Engineer: The target is thymocyte nuclear protein 1, possibly just one domain of it, and the binder is a 63-residue minibinder.

Target sequence: MNRKRPRSPAGVQYWLMKSEPNKFSIDDLKKCTRSPWDGVRNYAARNNMKLMKVGDCVLFYHSNAKPSGVVGLASVVKTAYPDHTALDPKSEYYDARASKKNPWEMVDVQFEEKFASIVSLEELKKEKKLQAMQLFSQSRLSVQPVEKSEYDHVVSLGRKK

Starting binder: PPDDDDDPDPDEREVIRVLSRLLERGASAAEIRRAYRRLRRRFPDNKNAENFRGHLEFYLDLL

Modelled complex:
């Protein structure tokens, strides 16, 4: 009877997650090492977070910035759980309508790597291998799946910096 | 972290507007579901399907 081989990275998933750096940057994540990813208020993005597993790989994307782009890497270290900031009136992510049933969820991510410089949105747009990414077709989707080949290509671009 | 990145687009805002007004006027779950079906015919694009469903469920939960 053959022993099952350990799975290679099959089953590991790859994500791109957007954050405005004036609210939470790659440097903030590096400083604290591990952080909740709160404040997601899009149902498609929330649904994507509900699919995440510990060990999944994350492209950390700085949005609404000059420039916007991928600045480094994180990993998922806690799977989806209720986003308490939705219930806190003092939070900028408060949702008064969530008091009866909170639909919002968050995951925890861990800092893995910061690139020497940003792989900008302009640079990413020039890459033929990346043209199918939801980054380009879904402007209002802060949490999105990426293919392993797309993830690896972006990582290679970032490490050449 | 993803403030503006998650903002609804114009079609999604229209779904929110229609369903929230129905809730404010005391519409039943059946009336809200009926209006949702009309909105989905008006906006058949699958790009927003998950968000439209999320809004439906959110307003039904408030009944």
């Amino acid at each position: 009877m053959n022993r099952k081989r350990p799975r290679s990275p099959a089953g590991v998933q790859y994500w791109l997650m957007k954050s405005e750096p004036n609210k939470f940057s790659i440097d903030d994540l590096k400083k604290c090492t591990r952080s909740p990813w709160d404040g997601v208020r899009n149902y498609a993005a929330r649904n994507n977070m509900k699919l995440m597993k510990v060990g999944d790989c994350v492209l950390f994307y700085h949005s609404n910035a000059k420039p916007s782009g991928v600045v480094g890497l994180a990993s998922v270290v806690k799977t989806a759980y209720p986003d308490h900031t939705a219930l806190d009136p003092k939070s900028e992510y408060y949702d008064a309508r969530a008091s009866k049933k909170n639909p919002w969820e968050m995951v925890d991510v861990q800092f893995e790597e910061k690139f020497a410089s940003i792989v900008s949105l302009e640079e990413l747009k020039k890459e033929k291998k990346l043209q199918a990414m939801q980054l380009f077709s879904q402007s209002r989707l802060s949490v999105q799946p990426v293919e392993k080949s797309e993830y690896d290509h972006v990582v290679s671009l970032g490490r050449k910096k | 972290p993803p403030d503006d990145d998650d903002d609804p687009d114009p079609d999604e805002r229209e779904v929110i507007r229609v369903l929230s007004r129905l809730l404010e006027r005391g519409a039943s779950a059946a009336e809200i579901r009926r209006a949702y079906r009309r909105l989905r015919r008006r906006f058949p694009d699958n790009k927003n399907a998950e968000n439209f469903r999320g809004h439906l469920e959110f307003y039904l939960d408030l009944l």

Where is the site?

Analyst: The binder's acidic N-terminal loop lies near target Lys18, Glu20, Trp37 and Ser142. Its third helix meets target Tyr43, Ala44, Asn47, Arg97 and Lys101. Every structure and binding effect here is computed, not measured.

Engineer: Binder Asn48, in the third helix, has no lasting target contact. Does the N48E candidate bind less well than the starting design, our incumbent?

Analyst: Yes, it is predicted to bind far less well. No reliable pose emerges, so contacts cannot explain the loss.

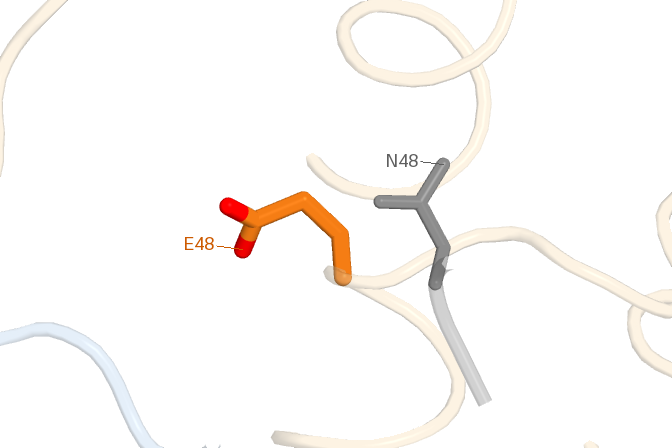
N48E is overlaid on the earlier pose, with the old side chain gray and the new one orange; target residues, blue in close-ups, are too distant to appear. Only one of the repeated predictions is pictured each time, with dashes for its possible hydrogen bonds; a bond that most other predictions lack is treated as absent in the text.

Engineer: Binder Gly54, in the same helix, grazes target Tyr43. Does G54N strengthen, weaken or preserve binding?

Analyst: It weakens it greatly, by this estimate, and the binder's placement becomes uncertain. Asparagine may suit this spot poorly, but there are no dependable contacts to show why.

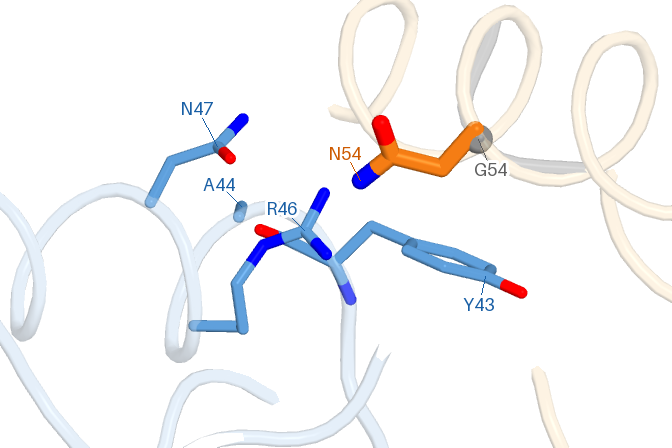
G54N is overlaid on the earlier pose beside target Tyr43, Ala44, Arg46 and Asn47.

Engineer: Binder Lys47 brushes target Ser137 and Gln138. Is K47N worth pursuing?

Analyst: Not for binding, which is predicted to stay about the same. The asparagine hydrogen-bonds to the backbone of target Ser137 and rests against Gln138, but binder Asp5 loses target Lys18 and Ser63. Those changes may cancel, and the incumbent stays.

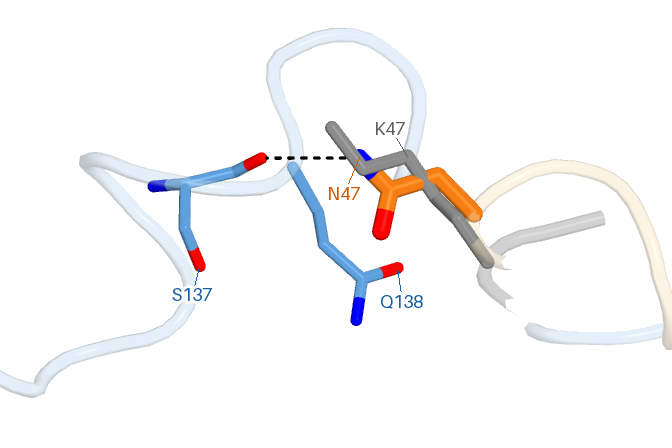
K47N is shown with target Ser137 and Gln138.

Engineer: Binder Pro2 sits against target Gly39, Val40 and Ser142, and Gly54 grazes target Tyr43. How does P2W/G54V affect the bound state?

Analyst: The modelled bound state is heavily destabilised, with no trustworthy pose. Tryptophan might crowd the loop, and beta-branched valine is a mediocre helix former, but neither can be blamed alone.

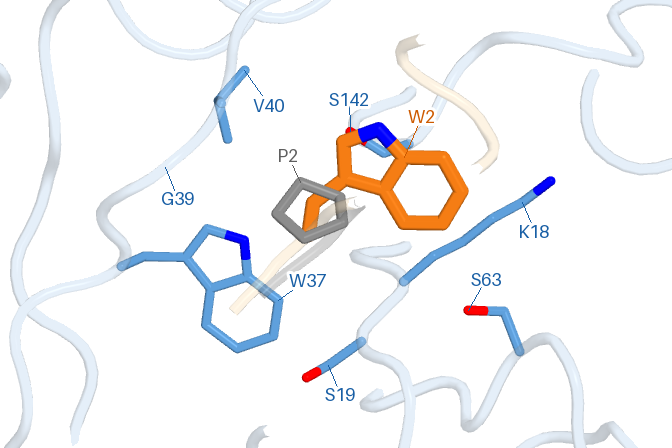
P2W is shown with target residues including Trp37, Gly39, Val40 and Ser142.

Engineer: Binder Glu57, in the third helix, makes no consistent target contact. Would E57L count as affinity-maturing?

Analyst: Yes, predicted affinity matures, and this becomes the incumbent. Leucine makes no consistent contact either. However, binder Leu63 now meets target Tyr43 and forms a backbone hydrogen bond to Lys101, while binder Asp5 lets go of target Lys18 and Ser63. The benefit is probably indirect, perhaps through how the helix settles.

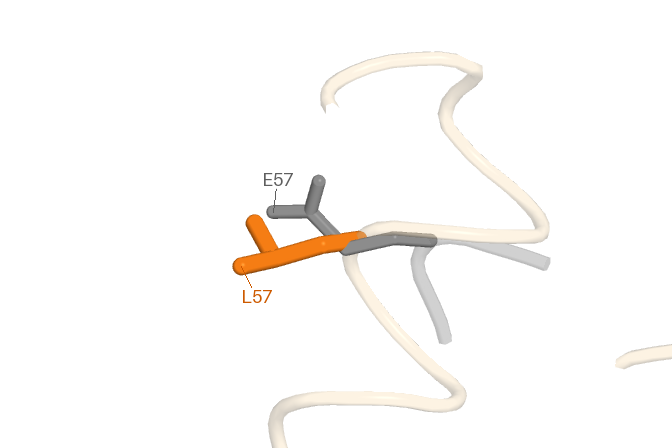
E57L is shown with no target residue near enough to draw.

Engineer: Binder Asp5 now lacks a stable partner, and Lys47 skims target Gln138. Does D5Y/K47E impair binding?

Analyst: Yes, predicted binding is severely impaired. The tyrosine lies against target Lys18, Ser63 and Arg140, while the glutamate only brushes the target's Ser137 to Arg140 stretch. Binder Asp6 loses its bond to the backbone of target Ser142, and binder Leu63 disengages. Those losses may outweigh the new packing.

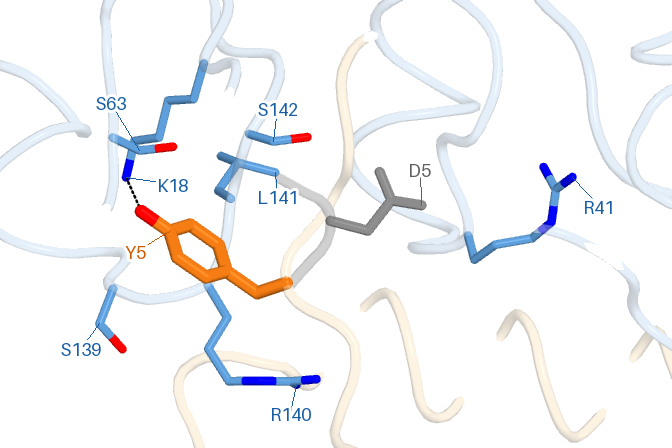
D5Y is shown with target residues including Lys18, Ser63 and Arg140.

Engineer: Binder Asp6 hydrogen-bonds to the backbone of target Ser142, beside the unengaged Asp5. Does D5Y/D6Y bind less well than the incumbent?

Analyst: No, about as well in the prediction, so the incumbent stands. Binder Tyr5 finds no lasting partner and Tyr6 just reaches target Arg41. Binder Asp3 no longer sits near target Glu20, and relief of that repulsion may offset the lost bonding. Tyrosine at position 5 is evidently tolerable in some settings.

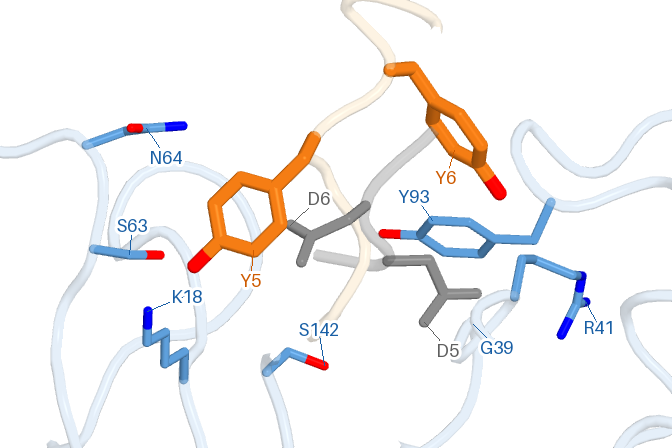
D5Y/D6Y is shown with the old binder overlaid on the new pose, near target residues including Lys18, Arg41 and Ser142.

Engineer: Binder His55 leans on target Tyr43, and Asp6 has that bond to target Ser142. What is your estimate for D6F/H55K?

Analyst: Much weaker binding, by this estimate, with no credible pose. Since position 6 has accepted an aromatic, suspicion falls on lysine, which removes a ring from target Tyr43 and adds positive charge near a basic surface. The pair does not isolate that.

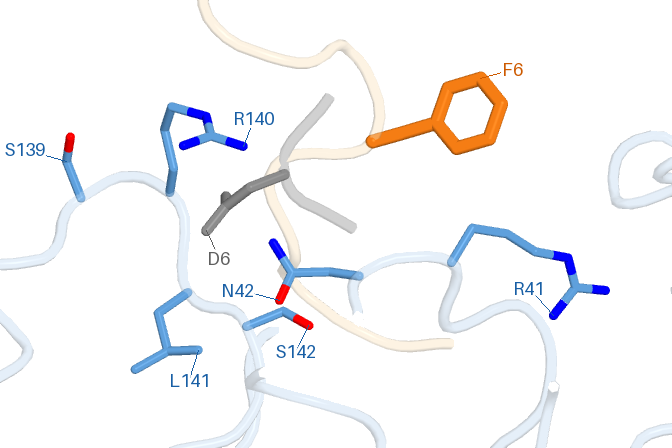
D6F is overlaid on the earlier pose near target Arg41, Asn42 and Ser139 to Ser142.

Engineer: Binder Pro2 lightly touches target Ser19, Asp38, Gly39 and Tyr93. Binder Leu63 contacts target Tyr43 and bonds through its backbone to Lys101. Is P2I/L63Y worth pursuing?

Analyst: No, it is expected to bind worse. Isoleucine rests on target Tyr93, and tyrosine keeps leucine's contacts while adding target Arg46 and Pro103. Yet binder Pro1 loses target Asp38, and binder Glu50 loses its packing with target Asn47. Removing proline may loosen the loop, though either substitution could be responsible.

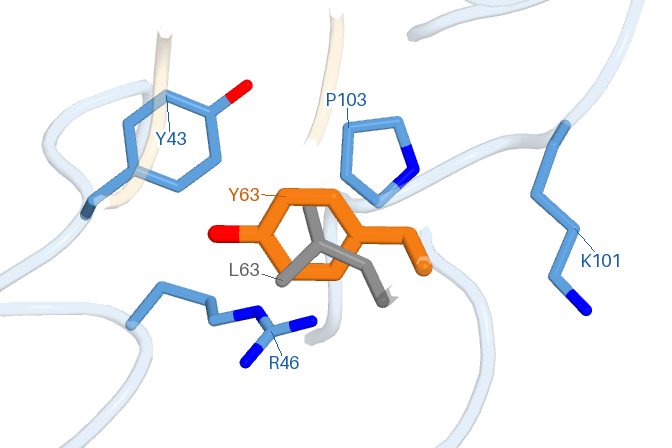
L63Y is shown with target Tyr43, Arg46, Lys101 and Pro103.

Engineer: Binder Asn48 still has no regular partner. How does N48E affect the bound state alongside E57L?

Analyst: It is strongly destabilised in the model, again without a dependable pose or any contact that explains it.

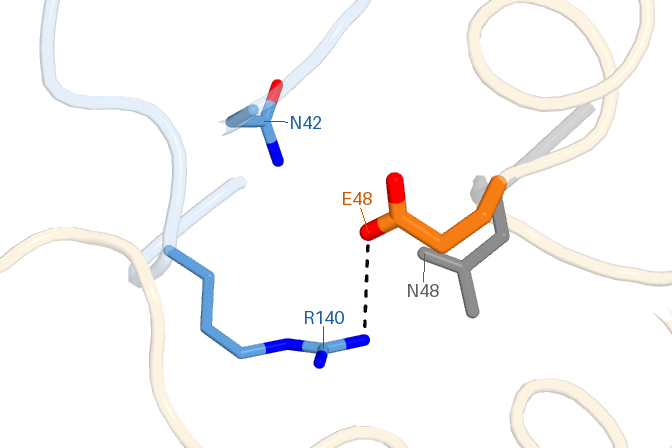
N48E is shown with target Asn42 and Arg140.

Engineer: Binder Pro1 nestles against target Phe24, Trp37 and Asp38, while binder Asp3 sits near the like-charged target Glu20. Is P1V/D3Q affinity-maturing?

Analyst: No, predicted affinity erodes. Valine keeps target Trp37 and makes a backbone bond with Asp38, but loses Phe24. Glutamine only grazes target Tyr93, and binder Leu63 disengages. Easing the repulsion seems insufficient, perhaps because proline's ring fits the aromatic patch better.

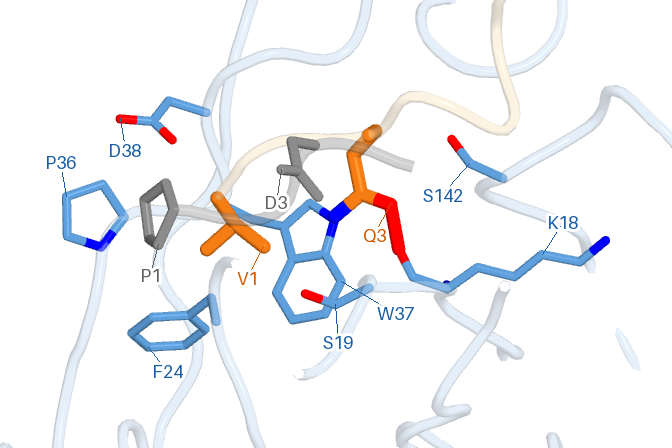
P1V/D3Q is shown with target residues including Phe24, Trp37 and Asp38.

Engineer: Binder Asp4 is also close to target Glu20, and Gly54 still skims target Tyr43. Does D4G/G54E impair binding?

Analyst: No, it improves predicted binding and becomes the incumbent. Glycine sheds the repelling carboxylate and hydrogen-bonds through its backbone to target Glu20. Glutamate lies along target Tyr43, forms a salt bridge with Arg46 and hydrogen-bonds to Asn47. Its reach and charge may supply what asparagine and valine lack, although the credit belongs to the pair.

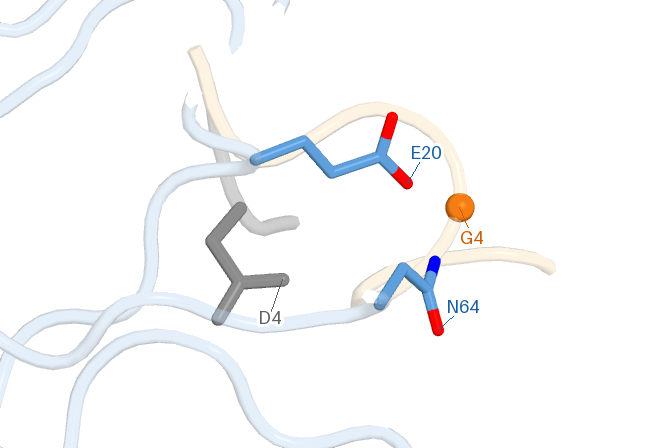
D4G is shown with the old binder overlaid on the new pose, beside target Glu20 and Asn64.

Engineer: Binder Asp5 now contacts target Lys18 and Ser142 and hydrogen-bonds to Ser63, near Glu20. Binder His55 rests on target Tyr43. Does D5F/H55Y bind less well?

Analyst: Yes, far less well, as modelled. Phenylalanine touches target Ser63 and Arg140 but cannot hydrogen-bond through its side chain, and tyrosine keeps the target Tyr43 contact. Binder Asp6, Asn51 and Tyr59 lose bonds to target Ser142, Asn42 and Arg97 respectively. The added bulk may disturb that polar network.

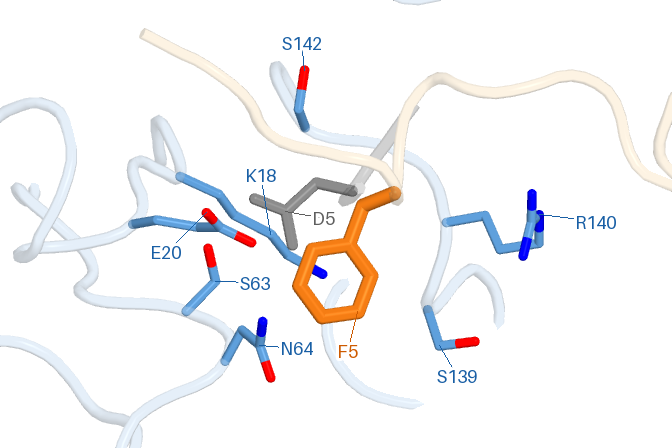
D5F is shown with target residues including Lys18, Glu20, Ser63 and Arg140.

Engineer: Binder Asn48 remains without a firm contact. Does N48E strengthen, weaken or preserve binding in this incumbent?

Analyst: It weakens it sharply, by this estimate, and the pose is again unresolved. Asparagine may help shape the binder's own helix, but that is conjecture.

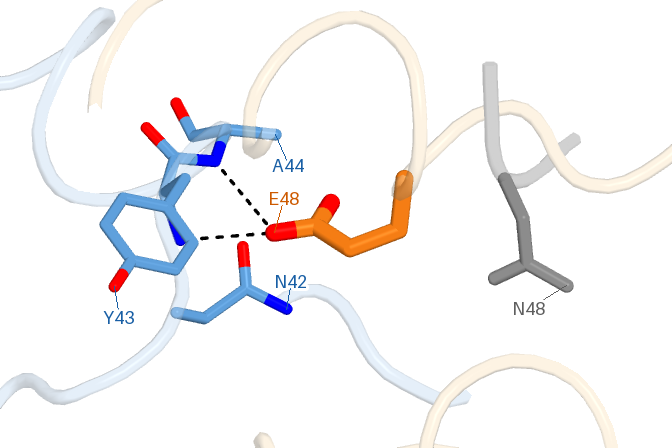
N48E is shown with target Asn42, Tyr43 and Ala44.

Engineer: Binder Arg25, in the first helix, has no sustained target contact, and Phe58 lies against target Arg97 and Pro103. Is R25A/F58Y worth pursuing?

Analyst: Yes, it is predicted to bind better and takes over as incumbent. Alanine stays out of contact. Tyrosine hydrogen-bonds to the backbones of target Arg97 and Lys101 and rests against Lys101 and Pro103, though binder Tyr59 loses its bond to target Arg97. The added hydroxyl plausibly helps, but R25A could contribute indirectly.

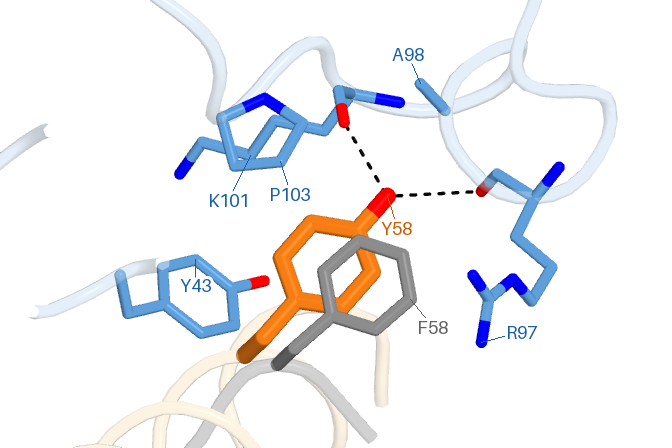
F58Y is shown with target Tyr43, Arg97, Ala98, Lys101 and Pro103.

Engineer: Binder Asp7 bonds through its backbone to target Arg140, and Glu54 engages target Tyr43, Arg46 and Asn47. What does D7N/E54G do to the bound state?

Analyst: The computed bound state is greatly destabilised. Asparagine keeps the backbone bond, whereas glycine retains only a glancing touch on target Tyr43. Losing glutamate's interactions is the likeliest cause, though D7N also removes a negative charge.

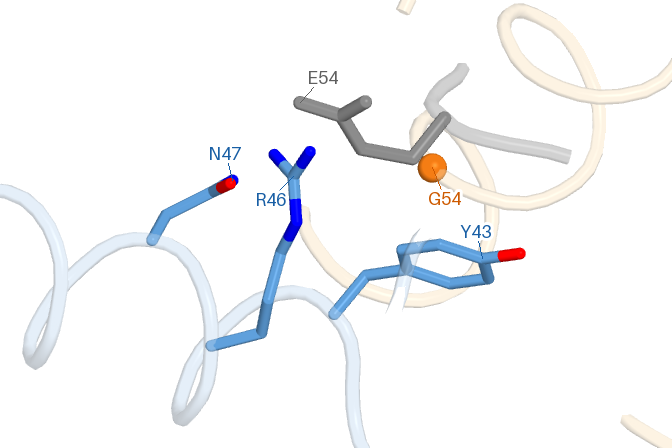
E54G is shown with target Tyr43, Arg46 and Asn47.

Engineer: Binder Asp5 touches target Lys18 and hydrogen-bonds to Ser63, while binder Asn48 has no fixed partner. Does D5S/N48E mature affinity?

Analyst: No, predicted affinity falls. Serine loses the target Ser63 bond and only brushes Lys18 and Ser139 to Leu141. Glutamate grazes target Asn42 and Arg140. Binder Asp6 and Asn51 lose bonds to target Arg41 and Asn42 respectively. N48E's earlier losses make it a suspect, but serine may share the cost.

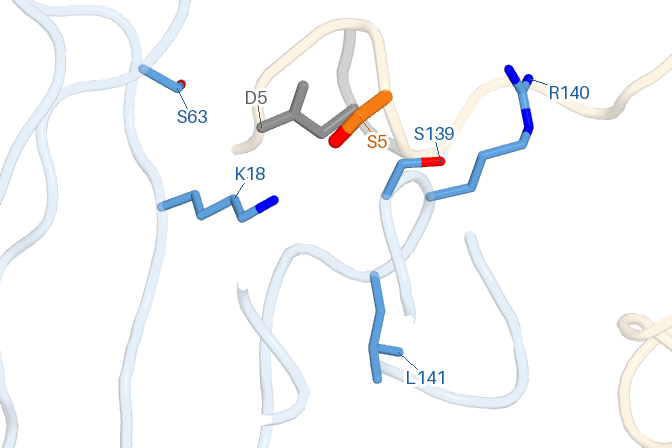
D5S is shown with target Lys18, Ser63, Ser139, Arg140 and Leu141.

Engineer: Which design is best overall?

Analyst: The one carrying D4G/R25A/G54E/E57L/F58Y. It is predicted to bind far better than the start, with a confidently modelled interface.

Final binder: PPDGDDDPDPDEREVIRVLSRLLEAGASAAEIRRAYRRLRRRFPDNKNAENFREHLLYYLDLL

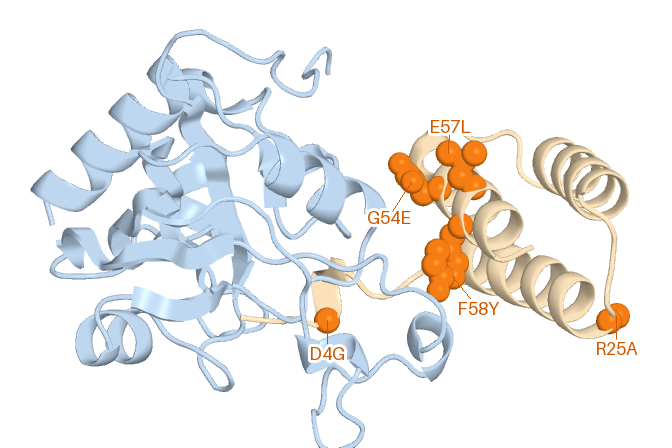
The final complex shows the target in pale blue, the binder in pale orange and side chains that differ from the start as orange spheres.

Engineer: What does this target want from a binder?

Analyst: In the binder's third helix, the predictions favor glutamate at 54 for target Tyr43, Arg46 and Asn47, histidine at 55 against Tyr43, and tyrosine at 58 to combine packing with bonds to the target backbone. Binder Glu50 and Asp61 pair with target Arg5 and Lys101, while binder Asn51 bonds to target Asn42 and Ala44. Leucine at 57 seems to help indirectly.

In the binder's loop, they favor proline at 1 against target Phe24 and Trp37, and glycine rather than an acid at 4, near target Glu20. Binder Asp5 and Asp6 bond to target Ser63 and Ser142 respectively, though paired tyrosines are tolerated there in an earlier design.

The clearest things to avoid are glutamate at binder position 48 and asparagine at 54. Replacing binder Pro1, Pro2 or His55 also looks risky, although that evidence, like the support for Gly4, Glu54 and Tyr58, comes only from paired substitutions.